A binder for this site on the pyridoxamine 5'-phosphate oxidase N-terminal domain-containing protein faces two kinds of chemistry at once. Aromatic rings offer surface to bury, but they lie among acidic side chains, histidines and an arginine, polar groups that are costly to take out of water without a new partner. None of the binders described here has been made or assayed, and both their structures and their binding are predictions.

The target sequence is: MKDHVHKSGEKRHWRILNELPQDVLEAWCKPEKAINPVAIVATVDSDGYPRTAPFGSFRVVTPRLLRLISFRHHDTYKNLSRDGRVMVALVSPPDIAVSIRGHARIVREKMHTDERYAVVDIDVEEVKNDMVRTVAIESAITISAWEEFREWFNASLSEVEEM

The starting design, an 81-residue minibinder, is: GAKMTRKEIIEYASLLMIAFYFLYHGHATAEQLRKLLKDMRANYEKTKKTASKERREKFLKVIKMVEEKLKEVEEEEKRRQ

The two are predicted to dock like this:
């Protein structure tokens, strides 16, 4: 018996939207200071090839505005500084798999918590539903911070959430 | 006090995160590594009487790793000039 059937059993049939739909918002509007679930962000390398990186700092600010923390010497930051085109992959159980086309802007070049890190906003241009109907997603990328890094995460995420 | 302040704990964590990035994941210039070492040494001196033995030993180990990486990068940059 399938006792755990819920709203996701009412299948979504949209293909392309210009903002995050409600079910994605509900899944990805994270609790305060949460680093899970982790989003994957793709940027454009200097030779035009795609590069990806995971971001636990990812936040949904509005259905059309995303936010993350980036190390200022990271390949992702360098790429965004040169070319603001991004794709964000959001994958979460049981049935969320979306790709988000957007444009990145550096909105705080040096964080108050740690000047080596910046705050990046992504303006959402397109959301595509990549979820196939033949499977369920069992798990998403989840991480835990080692104890000695927990305060850095708490402080930096608080700064972003208070913006 | 007898303990690291919140600001010192955050800085300690930040310096380790950056060091791990330069050691294992990304390219770093000699200039970037020198700045990192300067900041790590300053933090170590400021906190050595308040930081736990475990934190001090980890920090010194990572400083040594960054010093060795710096030597490698300096030689590479010298050859490219």
């Amino acid at each position: 018996m399938k006792d755990h059937v819920h709203k996701s059993g009412e299948k979504r049939h949209w293909r392309i939207l210009n903002e995050l739909p409600q079910d994605v918002l509900e899944a990805w509007c994270k609790p305060e200071k949460a680093i899970n679930p982790v989003a994957i962000v793709a940027t454009v390398d200097s030779d035009g090839y795609p590069r990806t990186a995971p971001f636990g700092s990812f936040r949904v600010v509005t259905p059309r505005l995303l936010r993350l923390i980036s190390f200022r010497h990271h390949d992702t930051y360098k790429n965004l500084s040169r070319d603001g085109r991004v794709m964000v992959a959001l994958v979460s159980p049981p049935d969320i798999a979306v790709s988000i086309r957007g444009h990145a802007r550096i909105v705080r070049e040096k964080m108050h918590t740690d000047e080596r890190y910046a705050v990046v906003d992504i303006d959402v241009e397109e959301v595509k539903n990549d979820m196939v109907r033949t499977v369920a997603i069992e798990s998403a990328i989840t991480i835990s911070a080692w104890e000695e890094f927990r305060e850095w995460f708490n402080a930096s995420l608080s700064e972003v959430e208070e913006m | 006090g007898a303990k690291m302040t919140r600001k010192e704990i955050i800085e300690y964590a930040s310096l380790l995160m950056i060091a791990f990035y330069f050691l294992y994941h990304g390219h770093a210039t000699a200039e970037q590594l020198r700045k990192l070492l300067k900041d790590m040494r300053a933090n170590y001196e400021k906190t050595k009487k308040t930081a736990s033995k475990e934190r001090r030993e980890k920090f010194l180990k990572v400083i040594k790793m960054v010093e060795e990486k710096l030597k490698e990068v300096e030689e590479e940059e010298k050859r490219r000039q």

The binder's first helix runs from the target's helical residues E151, W152 and F149, past loop residue R116, to strand residue F71 and the adjoining H73 loop. Its second and third helices add polar contacts. Each candidate is made from and compared with the baseline, the best design so far. Below, residues numbered up to 64 belong to the binder, and higher numbers to the target.

The first candidate combines I10H, A13F, L15D and L16K, all in the first helix, and its predicted affinity is much lower. In the baseline, I10 rests against the target's E151 and W152, A13 and L16 meet F149, and L15 grazes R116. The candidate cannot be placed reliably, so crowding by phenylalanine and poor burial of the polar groups are only possible explanations.

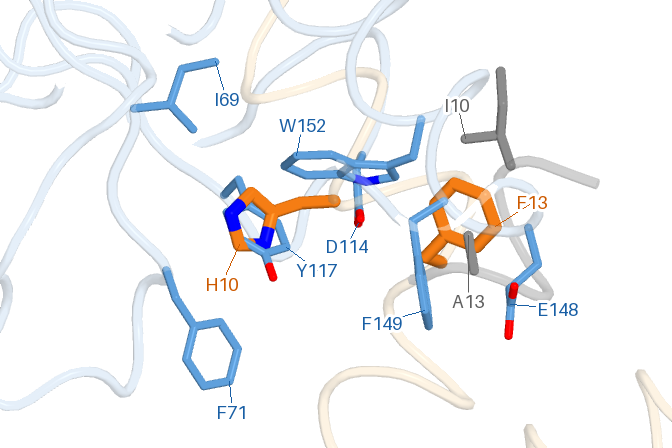
I10H and A13F, overlaid on the baseline pose near target F149 and W152, with old side chains gray, new ones orange and target residues blue. In every panel, a dashed line is a polar contact in that particular model; the description keeps to bonds found in a majority of the models.

Pairing L16Q with D39H is predicted to weaken binding greatly. L16 normally covers the target's F149, while D39, on the second helix, forms a salt bridge with R116. No dependable pose emerges, and the loss of either the hydrophobic side chain or the negative charge could be responsible.

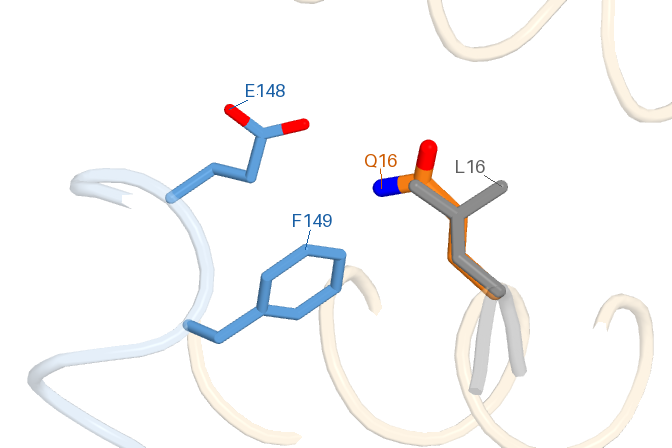
L16Q beside target E148 and F149.

With E11D, L15A, Y21F and K58H, predicted affinity is lower. F21 still lies against the target's F71 and H74, but lacks the hydroxyl to bond with the backbone of D75. The salt bridges from E11 to R116 and from third-helix K58 to E148 disappear, as does the hydrogen bond from S14 to R116. The binder's K35 also approaches that arginine, so lost polar contacts and charge repulsion may share the cost.

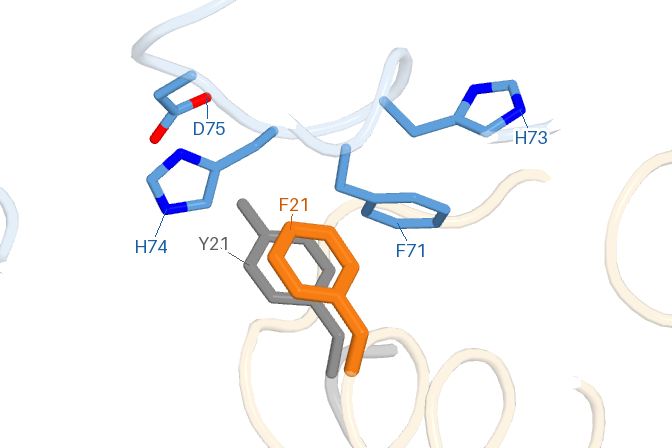
Y21F among target F71, H73, H74 and D75.

E11D together with L15Y leaves predicted affinity about the same, and the baseline is kept. The target's R116 loses its salt bridges to both E11 and D39, but gains the tyrosine as a packing partner. Either the ring compensates, or those bridges contribute little overall.

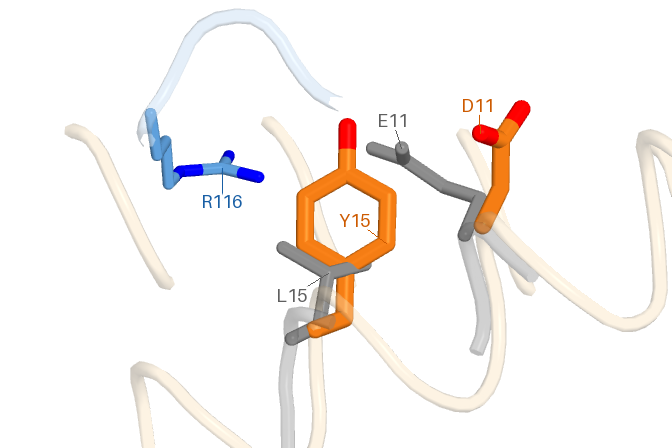
L15Y and E11D around target R116.

The combination of Y12F, A13R, I18L and F20Y is predicted to be very harmful. Originally, Y12 and F20 only brush the target, whereas A13 sits against F149 and I18 against F71 and R116. The new complex is too uncertain to interpret, although a long, charged arginine seems a poor substitute for a methyl group in close packing.

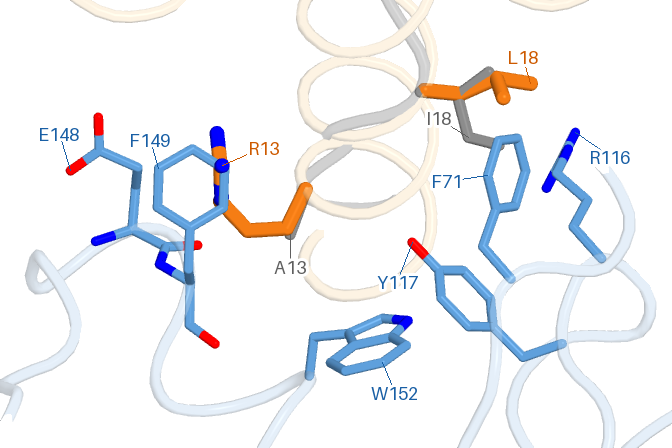
A13R and I18L, superimposed on the baseline pose with target F71, R116, F149 and W152.

I10K alone gives a much lower predicted affinity. The isoleucine lies across the target's E151 and W152, and with lysine there is no convincing bound arrangement. Although lysine might in principle pair with the glutamate, the result suggests that this position needs nonpolar bulk against the tryptophan.

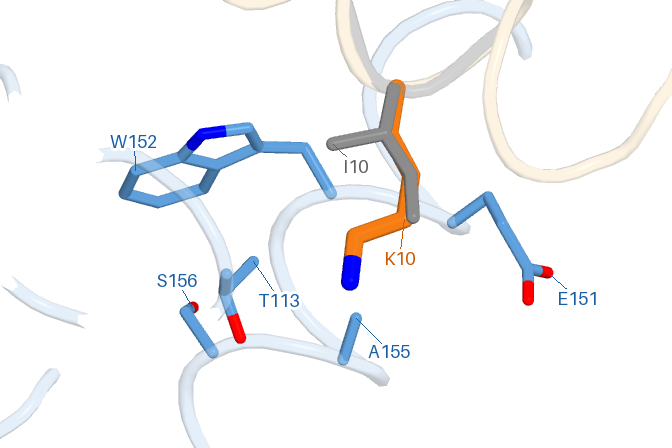
I10K, laid onto the baseline pose near target E151, W152 and A155.

The single mutation M17I is predicted to weaken binding sharply. Isoleucine meets the target's F149 and W152 just as methionine does, while elsewhere the E11 salt bridge to R116 is lost. That bridge was lost earlier without a net penalty, so the contacts do not readily explain the drop. Flexible methionine may fit the two rings better than a side chain branched near the backbone.

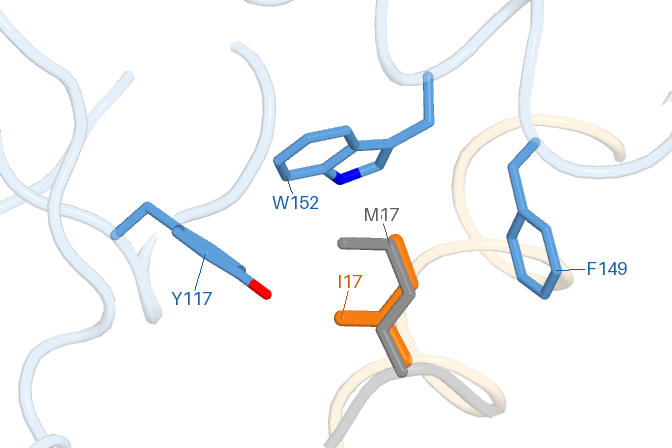
M17I with target Y117, F149 and W152.

For R6L, F20I, F22S and K58R together, predicted affinity is far lower. L6 still touches the target's E151 but cannot form a salt bridge, and S22 gives up the packing on F71 and H73. The binder also loses the contact of I10 with E151 and the bridge from E11 to R116. Since R58 keeps its pairing with E148 and position 20 stays marginal, positions 6 and 22 are the likelier causes.

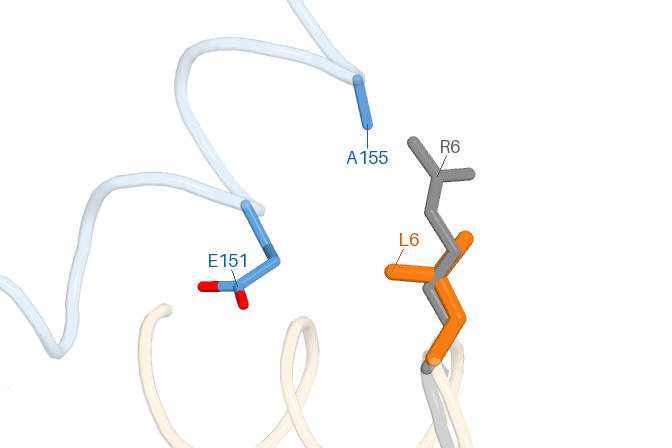
R6L next to target E151 and A155.

A candidate carrying E11Q, A13D, F22K and R55F is predicted to bind much more weakly. It removes the charge that pairs with the target's R116 and puts charges where A13 meets F149 and F22 meets F71 and H73. R55 had only skimmed E148. Burying charge against these rings is plausibly expensive, but there is no trustworthy pose to confirm it.

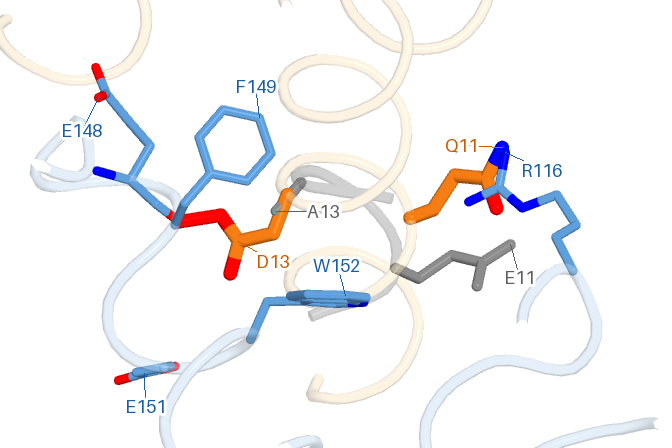
A13D and E11Q with target R116, E148, F149 and W152.

Introducing I18A and K64A is predicted to strengthen binding, and both enter the baseline. A18 keeps contact with the target's F71 while withdrawing from R116, and the binder's K58 now packs against E148. Position 64, on the third helix, has no lasting target contact in either form. Alanine may relieve crowding at 18 or favor the helix at either position, and the two effects cannot be separated.

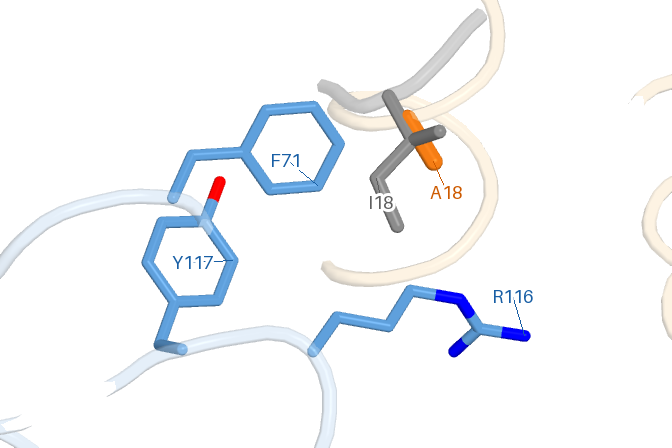
I18A facing target F71, R116 and Y117.

Adding L15Q, L16F, A18L and Q32F lowers predicted affinity. F16 stays on the target's F149, L18 reaches R116, and F32, on the second helix, trades a hydrogen bond to H73 for packing. Although the binder's R6 gains contact with A155, Y21 loses its bond to D75, D39 its bridge to R116, and K58 its packing on E148. The added bulk apparently fails to repay these losses.

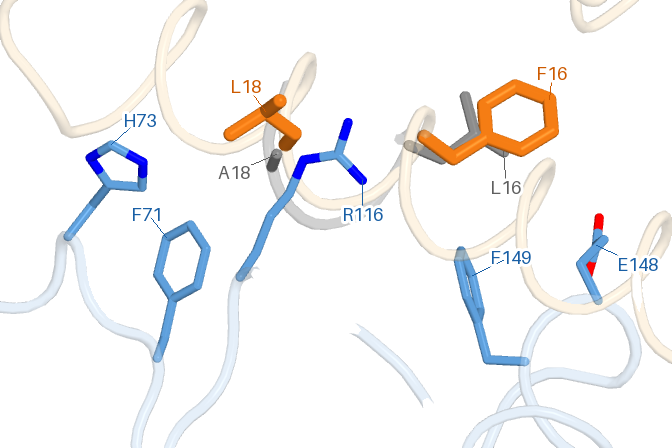
A18L and L16F with target F71, R116 and F149.

Taken together, R6S, A18L, F20P and H27Y are predicted to be very harmful. S6 holds the target's E151 by a hydrogen bond instead of a salt bridge, L18 again reaches R116, and positions 20 and 27 lose their faint contacts. Proline may also distort the first helix, because it cannot donate a backbone hydrogen bond.

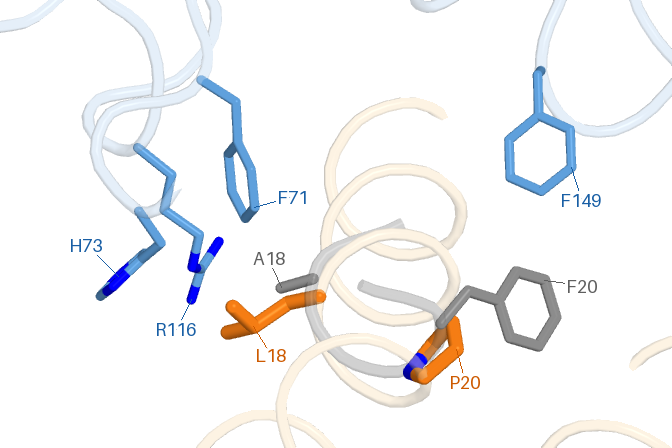
A18L and F20P near target F71, H73, R116 and F149.

The set L16V, A18S, F22I and D39E has a much lower predicted affinity. Positions 16, 18 and 39 keep their partners, but position 22 shifts from the target's H73 to F71. The binder's Y21 also leaves H73, and M17 leaves Y117. New backbone hydrogen bonds from H25 and H27 to the target's H73 loop suggest a rearranged interface, in which fresh contacts do not make up for the old fit.

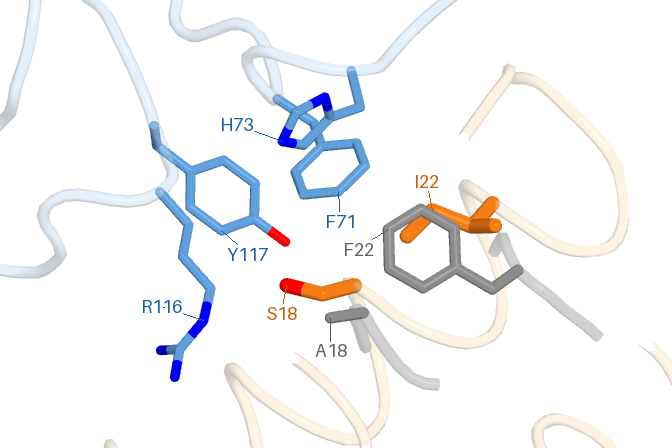
A18S and F22I beside target F71, H73, R116 and Y117.

With L15N alone, predicted affinity is higher, and this candidate becomes the baseline. Where leucine hardly reaches the target's R116, asparagine forms a hydrogen bond with it. S14 gains a backbone hydrogen bond to the same arginine and A18 now packs against it, although K58 loses its packing on E148. A small, neutral acceptor appears to help the helix settle around R116.

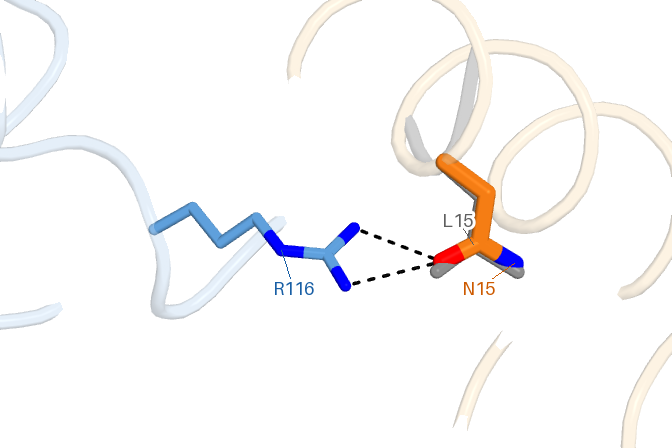
L15N alongside target R116.

F22S by itself is predicted to weaken binding severely. The baseline phenylalanine leans on the target's H73, and without it no reliable pose is found. Serine presumably cannot replace that broad ring surface, which also makes it a likely contributor to the earlier drop involving F22S.

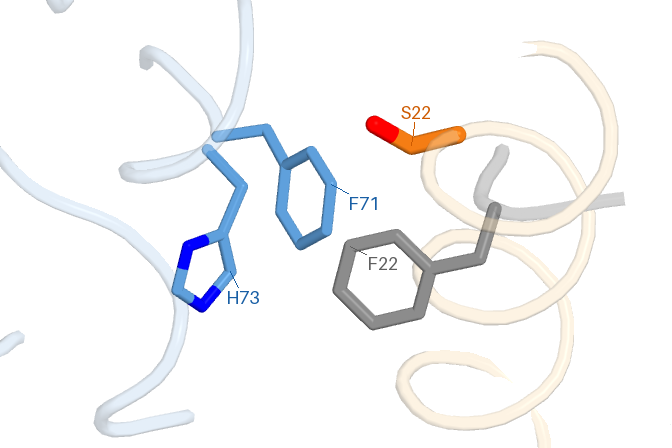
F22S, overlaid on the baseline pose with target F71 and H73.

The mutations A2P, F20D, N43H and K61R are jointly predicted to be helpful, and all are retained. F20 had only a glancing contact with the target's F149, and none of the new side chains engages the target steadily. The contacts therefore do not explain the gain, which might arise from changes in the binder's own fold or surface.

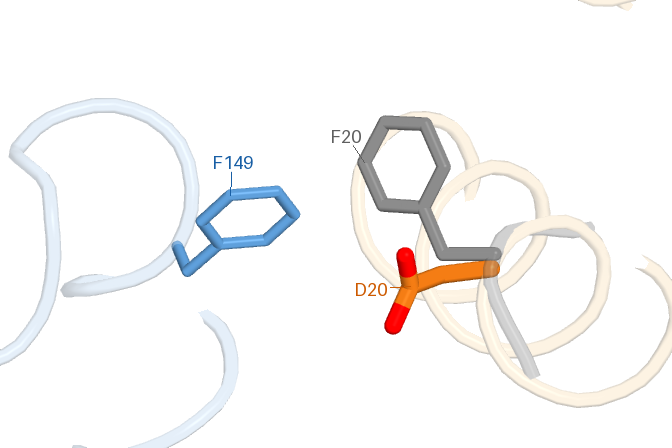
F20D near target F149.

This last candidate is the best overall, with a predicted affinity far higher than that of the start and a confidently modelled interface. It carries A2P, L15N, I18A, F20D, N43H, K61R and K64A.

Its sequence is: GPKMTRKEIIEYASNLMAADYFLYHGHATAEQLRKLLKDMRAHYEKTKKTASKERREKFLRVIAMVEEKLKEVEEEEKRRQ

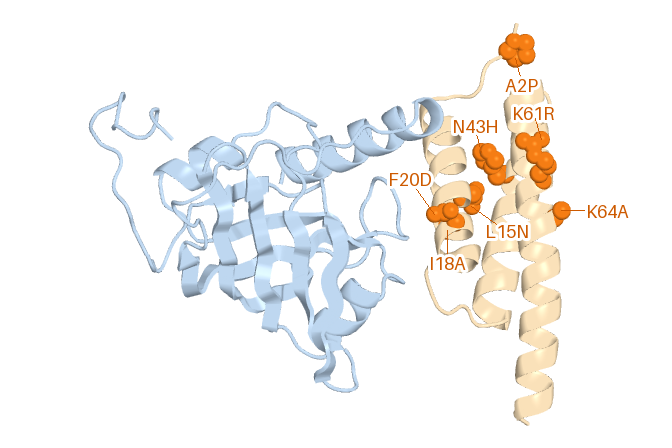
The whole final complex, with the target pale blue, the binder pale orange and side chains that differ from the start as orange spheres.

The predictions favor a binder whose first helix presents closely fitted nonpolar side chains to the target's rings. Single mutations support I10 against W152, M17 against F149 and W152, and F22 against H73. Combined mutations suggest, less firmly, keeping alanine at 13 and 18, leucine at 16, and tyrosine at 21 for both packing and its bond to the D75 backbone. Around the target's R116, they favor compact polar partners, most clearly N15, accompanied by S14 and D39. The binder's R6 and K58 supply positive charge opposite E151 and E148, and Q32 bonds to H73, although their separate contributions are unresolved. The changes to avoid, on these predictions, are charged or small polar residues on the nonpolar face, isoleucine at 17, and probably extra bulk at 13 or 18 and proline within the first helix.